Biochemist: The target is a GGDEF domain-containing protein from Xanthomonas campestris: MMVQHEDELRTPPKASTLLRVLSALPFGIAWASFPDGKIQYCNAEFVRLFGHDASHFRTVDQFVDSLYLHERQREMVRKRWLDIELHHSAHPVATGDMEIDVVTSGGSIRTVLHSGLILHDEKLAVAIFKDFSGVQSNRRQLLELIYRDDLTGVSNRRGLRERWHAEVSEDPQRRLAFLMLDLDDFKPINDSYGHAVGDTVLQIIAERLKGAVRETDLVCRLGGDEFGILLVATPPRPE

The starting design is a 79-residue minibinder: MVRLETFEEAEEYLDNYEYDGSGLLLVVITDVTVPVNPSDEEIDKFISNVLRVGKKARKVRKKHGIRVFVLIDLKFKPN

This is the structural model for those sequences.
């Protein structure tokens, strides 16, 4: 009797149990036969991610043509399908991960991470989709912490450095100039009215500076009351 | 407008500034050469120099009651 509980991890599950696990996974899962690309299965998470079930799409080509946002990504998937036919293995073959942008049935854009598993003996391609949108939002928030001044929302020193590098790398002939600005009497404002008022003054100044420059220019805060403007493609000032 | 070549020249000019009747002073620094792909240290040095000139410009503004602006025209050195 006893050993059966410990050995159950080695006993293969029934097919019905495997399908229940696939349906409960937090990943969109679908598979299609190749070379015809006929979609044979999708799980509930697939339907949640894309807003359609397999009956809406008959083939991988229809799925890609209907939902993929970028032509480059459609071309990459089609190339992957051609490569499947050129390779044969007795063992399952994992494909590399690919970020794709899709338009869901509701019209919104979602980024998903697409992974594949190829079963050559079964002539099946398994697609796995994971919602990647939360990771991108966290990454964007981190970049703001790195490159933006917390109080004013304009660039910090690191943001200046990144913009400088980007502008010159894009066009090495680009002309840049830097304008230094500081506030008169900022310390007395803090001393007389408190830091909350001083912080509001800095926010107002930053907003006015952003409104006074072109979108190609960068406003940055260098210190307490010191601002700078990186002027892109600015000629020398005339007399 | 006063055209000066270096941060050091701009600092010296602002230290010795004498009012000439104009309510506006524009100091342009023309020979600031930076690499195309500057290191973090090179950018920090540039910012330090800008802030040092800015302090002197603030003193001129306060002493003479005029508007003072500092513009740095950047030249790029090929890597």
């Amino acid at each position: 009797m006893m050993v059966q509980h410990e050995d159950e991890l080695r006993t293969p599950p029934k097919a019905s149990t495997l399908l229940r696990v696939l349906s409960a996974l937090p990943f969109g899962i679908a598979w299609a036969s190749f070379p015809d690309g006929k979609i044979q299965y999708c799980n509930a998470e697939f339907v949640r991610l894309f807003g359609h079930d397999a009956s809406h799409f008959r083939t991988v080509d229809q799925f890609v043509d209907s939902l993929y946002l970028h032509e480059r990504q459609r071309e990459m998937v089609r190339k992957r399908w051609l490569d499947i036919e050129l390779h044969h293995s007795a063992h399952p073959v994992a494909t590399g991960d690919m970020e794709i942008d899709v338009v869901t049935s509701g019209g919104s854009i979602r980024t998903v991470l697409h992974s594949g598993l190829i079963l050559h003996d079964e002539k099946l391609a398994v697609a796995i989709f994971k919602d990647f949108s939360g990771v991108q939002s966290n990454r964007r928030q981190l970049l703001e912490l790195i490159y933006r001044d917390d109080l004013t929302g304009v660039s910090n020193r690191r943001g200046l450095r990144e913009r400088w590098h980007a502008e010159v790398s894009e066009d090495p002939q680009r002309r840049l100039a830097f304008l230094m600005l500081d506030l008169d009497d900022f310390k007395p404002i803090n001393d007389s009215y408190g830091h909350a008022v001083g912080d509001t003054v800095l926010q107002i100044i930053a907003e006015r500076l952003k409104g006074a420059v072109r979108e190609t220019d960068l406003v940055c805060r260098l210190g307490g009351d010191e601002f700078g403007i990186l002027l892109v493609a600015t000629p020398p000032r005339p007399e | 407008m006063v055209r000066l070549e270096t941060f050091e020249e701009a600092e010296e000019y602002l230290d010795n500034y004498e009012y000439d009747g104009s309510g506006l002073l524009l100091v342009v620094i023309t020979d600031v050469t930076v690499p195309v792909n500057p290191s973090d240290e090179e950018i920090d040095k540039f910012i330090s120099n800008v802030l040092r000139v800015g302090k002197k410009a603030r003193k001129v503004r306060k002493k003479h009651g005029i508007r003072v602006f500092v513009l740095i025209d950047l030249k790029f050195k090929p890597n």

Where do they meet?

Structural biologist: Along a target helix bearing R157, R161 and W164, a strand running through F178 and M180, and an acidic patch of D182, D184, D225 and E226. The binder lays its second helix across this surface and pairs a strand with the target's. All structures and outcomes here are computed, not measured, and real binding may differ.

Biochemist: Does binder change M1E give the target a stronger partner?

Structural biologist: No, a weaker one is predicted. Neither residue holds a steady target contact at the binder's N-terminus, and binder F69 actually gains one with target L181, so the contacts don't explain the loss.

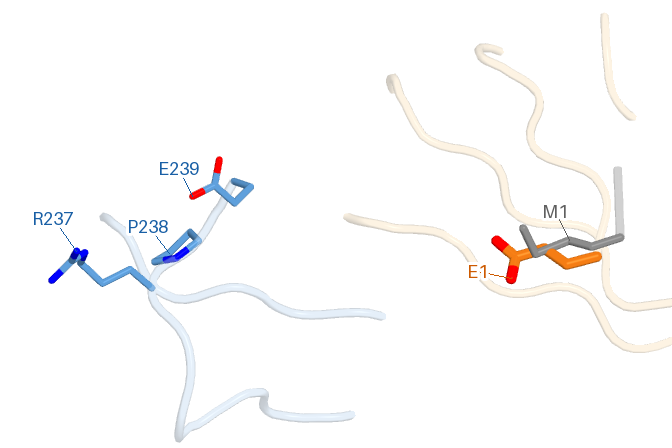
Binder change M1E with target R237, P238 and E239; close-ups show the old side chain gray, the new one orange and target residues blue. Only one of the repeated predictions is pictured each time, with dashes for its possible hydrogen bonds; some don't hold up in repeat predictions, and the text doesn't count them.

Biochemist: Is the binder worse after L74Y?

Structural biologist: Yes, it is predicted to bind far worse. In its loop, L74 rests against target W164, L176 and A177 and shares a backbone hydrogen bond with L176. The tyrosine mutant cannot be placed reliably; perhaps its hydroxyl suits these greasy surroundings poorly.

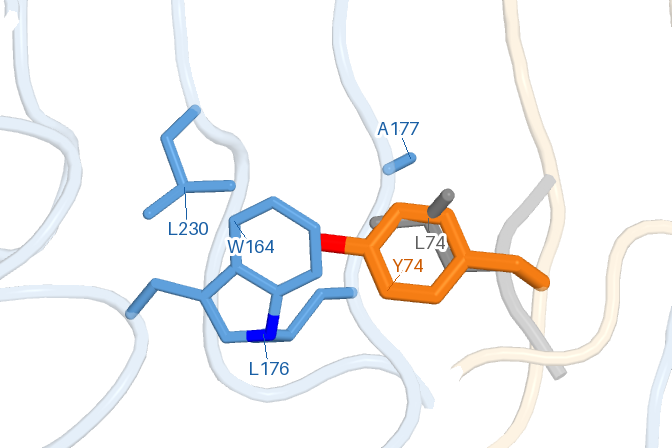
Binder L74Y with target W164, L176, A177 and L230.

Biochemist: G54M: good idea or bad for binding?

Structural biologist: Bad; predicted binding drops sharply. On the binder helix, glycine only grazes target M180 and D182. Methionine presses against both and L181, but binder I43, V50 and L51 each lose hydrophobic contact. Possibly it disturbs the helix's seating without offering the nearby acids a compensating charge.

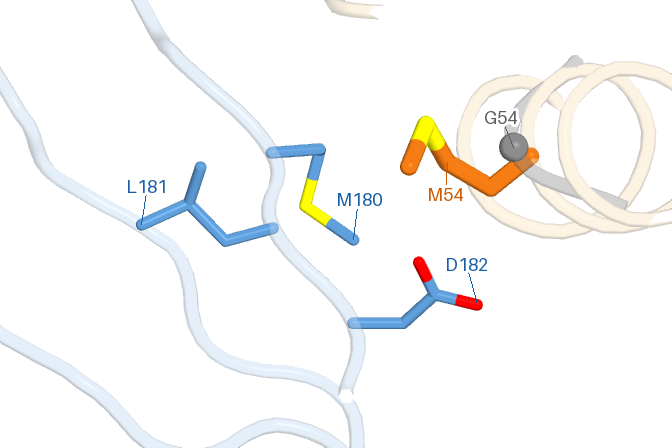
Binder G54M with target M180, L181 and D182.

Biochemist: Which way do P38A, I47L and V50Y together shift affinity?

Structural biologist: Downward, in the prediction. The binder loop loses proline's contact with target W164. On the helix, leucine trades target L222 for F178, while tyrosine keeps valine's partners, F178 and M180. Binder L51 and I72 also lose hydrophobic contacts. No single change can be blamed.

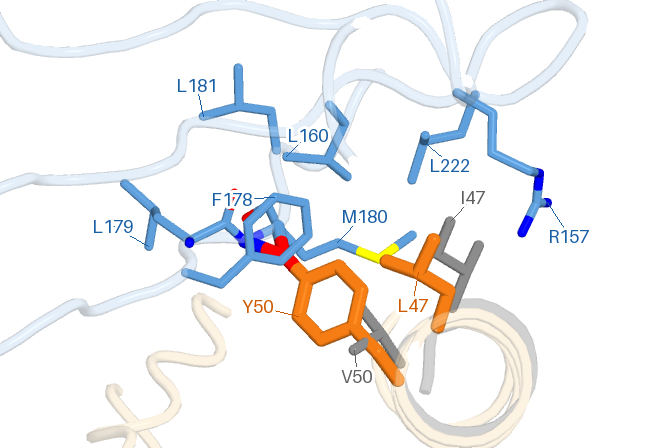
Binder V50Y and I47L with target R157, L160, F178, M180 and L222.

Biochemist: Does combining G54R, K55E and D73P raise binding?

Structural biologist: It does, in the model. Where glycine offered little, R54 lies along target M180 and forms salt bridges with D225 and E226. Position 55 has no steady contact either way, and P73 gives up the binder strand's salt bridge to target R175. Binder R67 gains one with target D184. Arginine meeting acids is a plausible cause, though it isn't isolated. This mutant becomes the parent sequence.

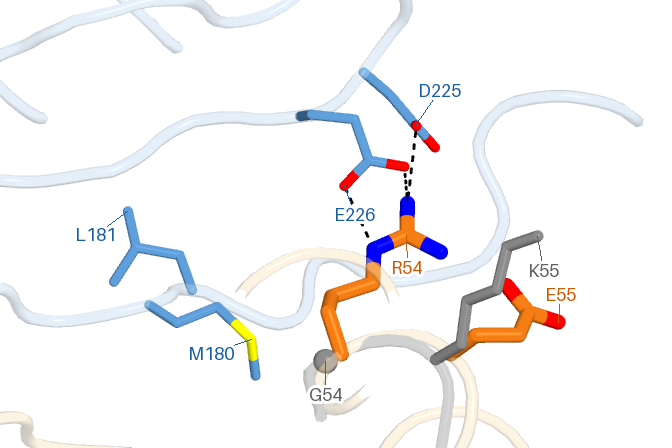
Binder G54R and K55E with target M180, L181, D225 and E226.

Biochemist: Do V36M, S39V and L51Y tighten or loosen the modelled complex?

Structural biologist: They loosen it. In the binder loop, M36 keeps target V168 and adds P172, while position 39 still just brushes R161. On the helix, Y51 meets target E226 as leucine did. These contacts give no clear reason for the decline.

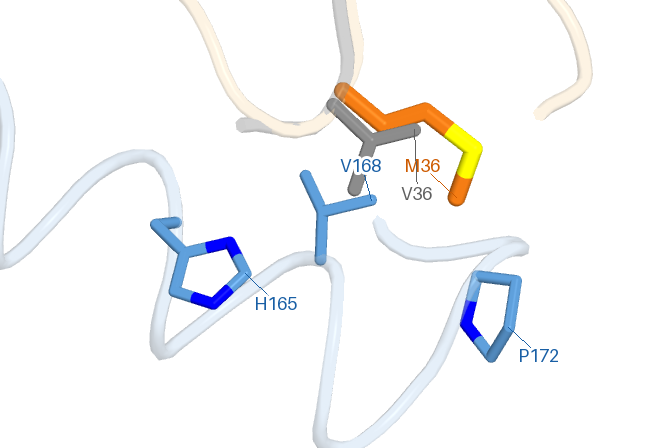
Binder V36M with target H165, V168 and P172.

Biochemist: Does I43Y make a stronger partner than the parent sequence?

Structural biologist: Yes, a stronger one is expected. Isoleucine on the binder helix leans on target R161 and W164. Tyrosine keeps both, adds R157, and hydrogen-bonds to the backbone of R157 and R161. Binder V36 gains a hydrogen bond to W164, though F46 loses target F178. A ring for packing with a polar tip seems to suit this spot, and I43Y joins the parent sequence.

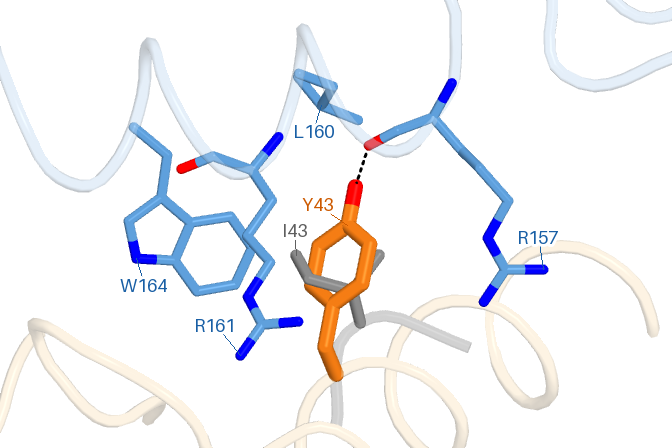
Binder I43Y with target R157, L160, R161 and W164.

Biochemist: Is the binder worse after S39A?

Structural biologist: No, predicted binding is about the same. Either loop residue only skims target R161, so the hydroxyl appears dispensable. Serine stays.

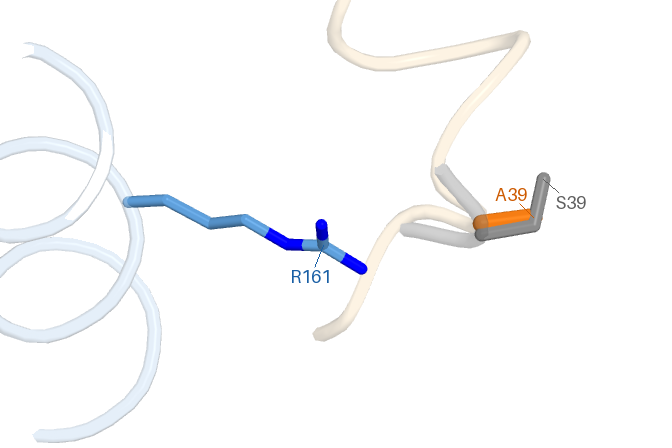
Binder S39A with target R161.

Biochemist: Is F69L good or bad for binding?

Structural biologist: Neither; computed binding holds steady. From the binder strand, phenylalanine lightly touches target L179, M180 and L181, and leucine only M180. The ring probably contributes little there. The change isn't kept.

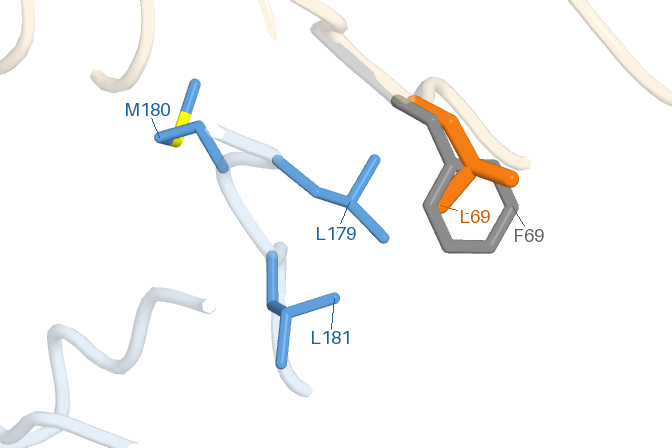
Binder F69L with target L179, M180 and L181.

Biochemist: In which direction does L71M move affinity?

Structural biologist: Neither; it is predicted to be unchanged. On the same strand, leucine sits against target L179, whereas methionine makes glancing contact with A177, F178, L179 and L231. Binder V70 gains target M180, perhaps evening things out. Leucine remains.

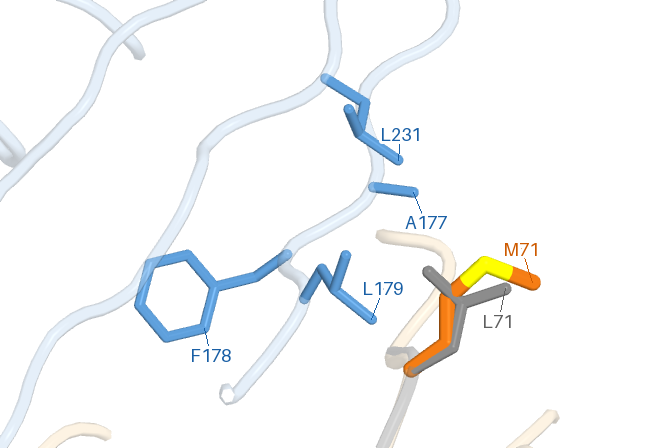
Binder L71M with target A177, F178, L179 and L231.

Biochemist: Does I47D raise binding?

Structural biologist: It doesn't; it lowers predicted binding. Aspartate keeps isoleucine's contact with target R157 and adds a salt bridge to it. But binder Y43 loses its hydrogen bond to target R161, and V36 its bond to W164. A charge on this hydrophobic helix face may cost more than the bridge repays.

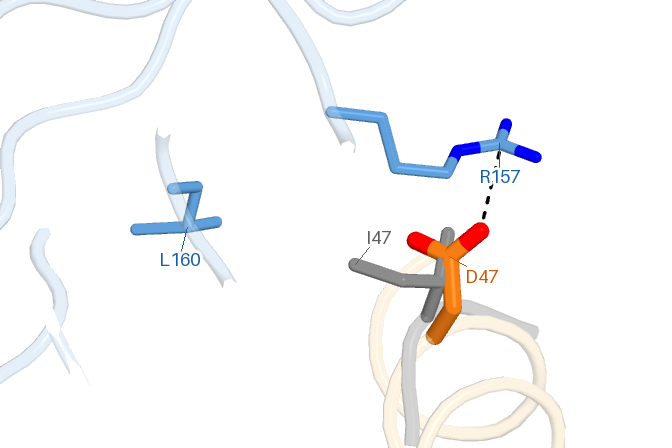
Binder I47D with target R157 and L160.

Biochemist: Does L74F tighten or loosen the complex?

Structural biologist: Neither; the modelled complex holds about as well. Phenylalanine preserves leucine's backbone bond and packing with target L176, and also reaches W164, F178 and L230. So a ring fits, which hints that tyrosine's trouble is its hydroxyl, although that mutant has a different parent sequence. Leucine stays.

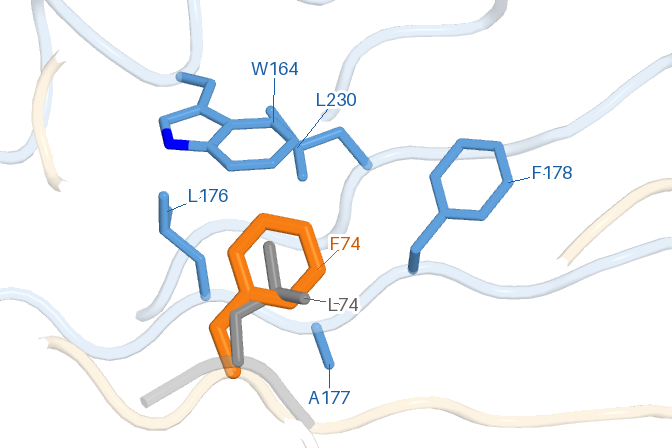
Binder L74F with target W164, L176, A177, F178 and L230.

Biochemist: Do P38A, P73H and N79S give the target a stronger partner?

Structural biologist: No, a weaker one by prediction. A38 keeps the backbone bond to target R161 but loses W164, and its binder neighbours V36 and N37 lose their holds on W164 and H165. H73, like proline, makes only faint contact, and position 79 has no steady partner. Proline 38 may brace the loop, but P38A never appears alone.

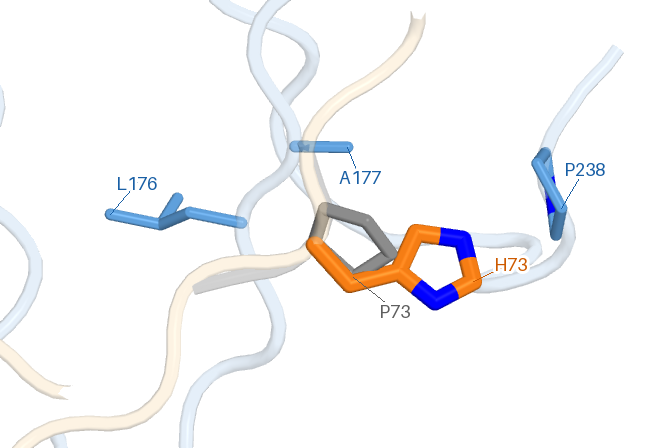
Binder P73H with target L176, A177 and P238.

Biochemist: Is the binder worse after R67H?

Structural biologist: No, it is expected to bind about the same. The binder strand's salt bridge to target D184 fades to a slight touch, so that bridge looks optional. The parent sequence keeps arginine.

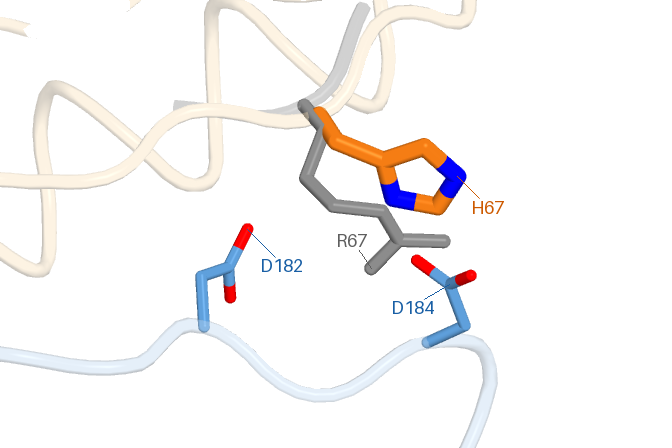
Binder R67H with target D182 and D184.

Biochemist: R54A, G65D and P73D: good or bad for binding?

Structural biologist: Bad; predicted binding falls. Alanine gives up arginine's salt bridges to target D182 and D225 and most of its packing. D65, like glycine, has no steady contact, and D73 only grazes the target. Binder R58 and R61 find new bridges to the acids, while D44 and R67 lose theirs. This fits an important role for R54, without separating it from the other changes.

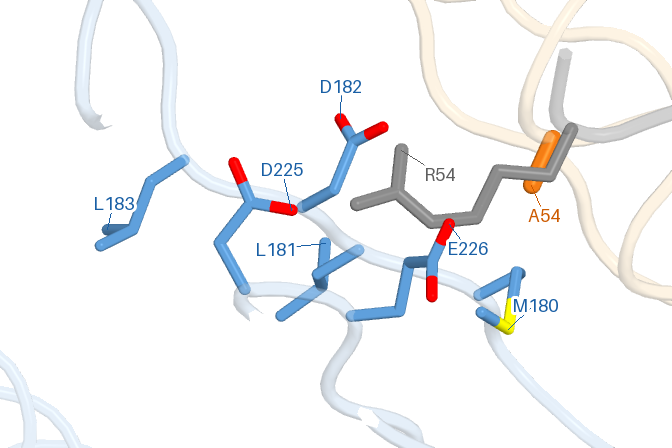
Binder R54A with target M180, D182, D225 and E226.

Biochemist: Which design is best overall?

Structural biologist: The one carrying I43Y, G54R, K55E and D73P. It is predicted to bind far better than the start, with a confidently modelled interface: MVRLETFEEAEEYLDNYEYDGSGLLLVVITDVTVPVNPSDEEYDKFISNVLRVREKARKVRKKHGIRVFVLIPLKFKPN

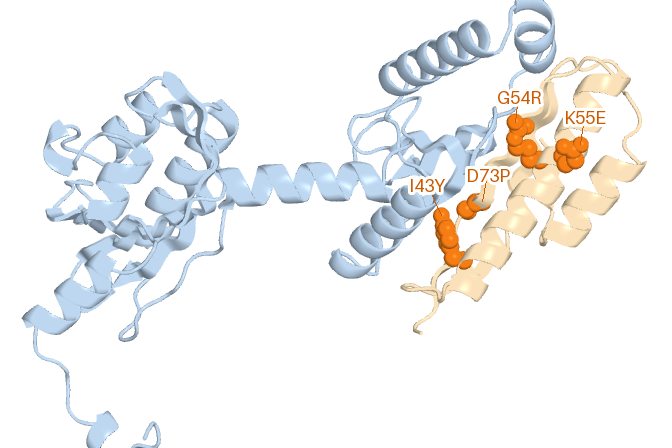
The final complex, with the target pale blue, the binder pale orange and side chains that differ from the start as orange spheres.

Biochemist: What does this target want from a binder?

Structural biologist: The predictions favor tyrosine at binder position 43, packing against the target helix and hydrogen-bonding to its backbone. They also favor designs with arginine at 54, which joins R61 at the acidic patch. Binder D40 and D44 answer target R161 and R157.

The rest is largely hydrophobic: binder V34, P38, F46 and F76 around target W164, V50 over F178 and M180, and I47 against R157. Binder residues 70, 72 and 74 pair their backbone with the target strand, with leucine or phenylalanine suiting 74. Positions 39, 67, 69 and 71 tolerate the substitutions tried.

The predictions argue against tyrosine at 74, methionine at 54, aspartate at 47 and, for unclear reasons, glutamate at 1. An added contact or salt bridge may not help when the surrounding ones give way.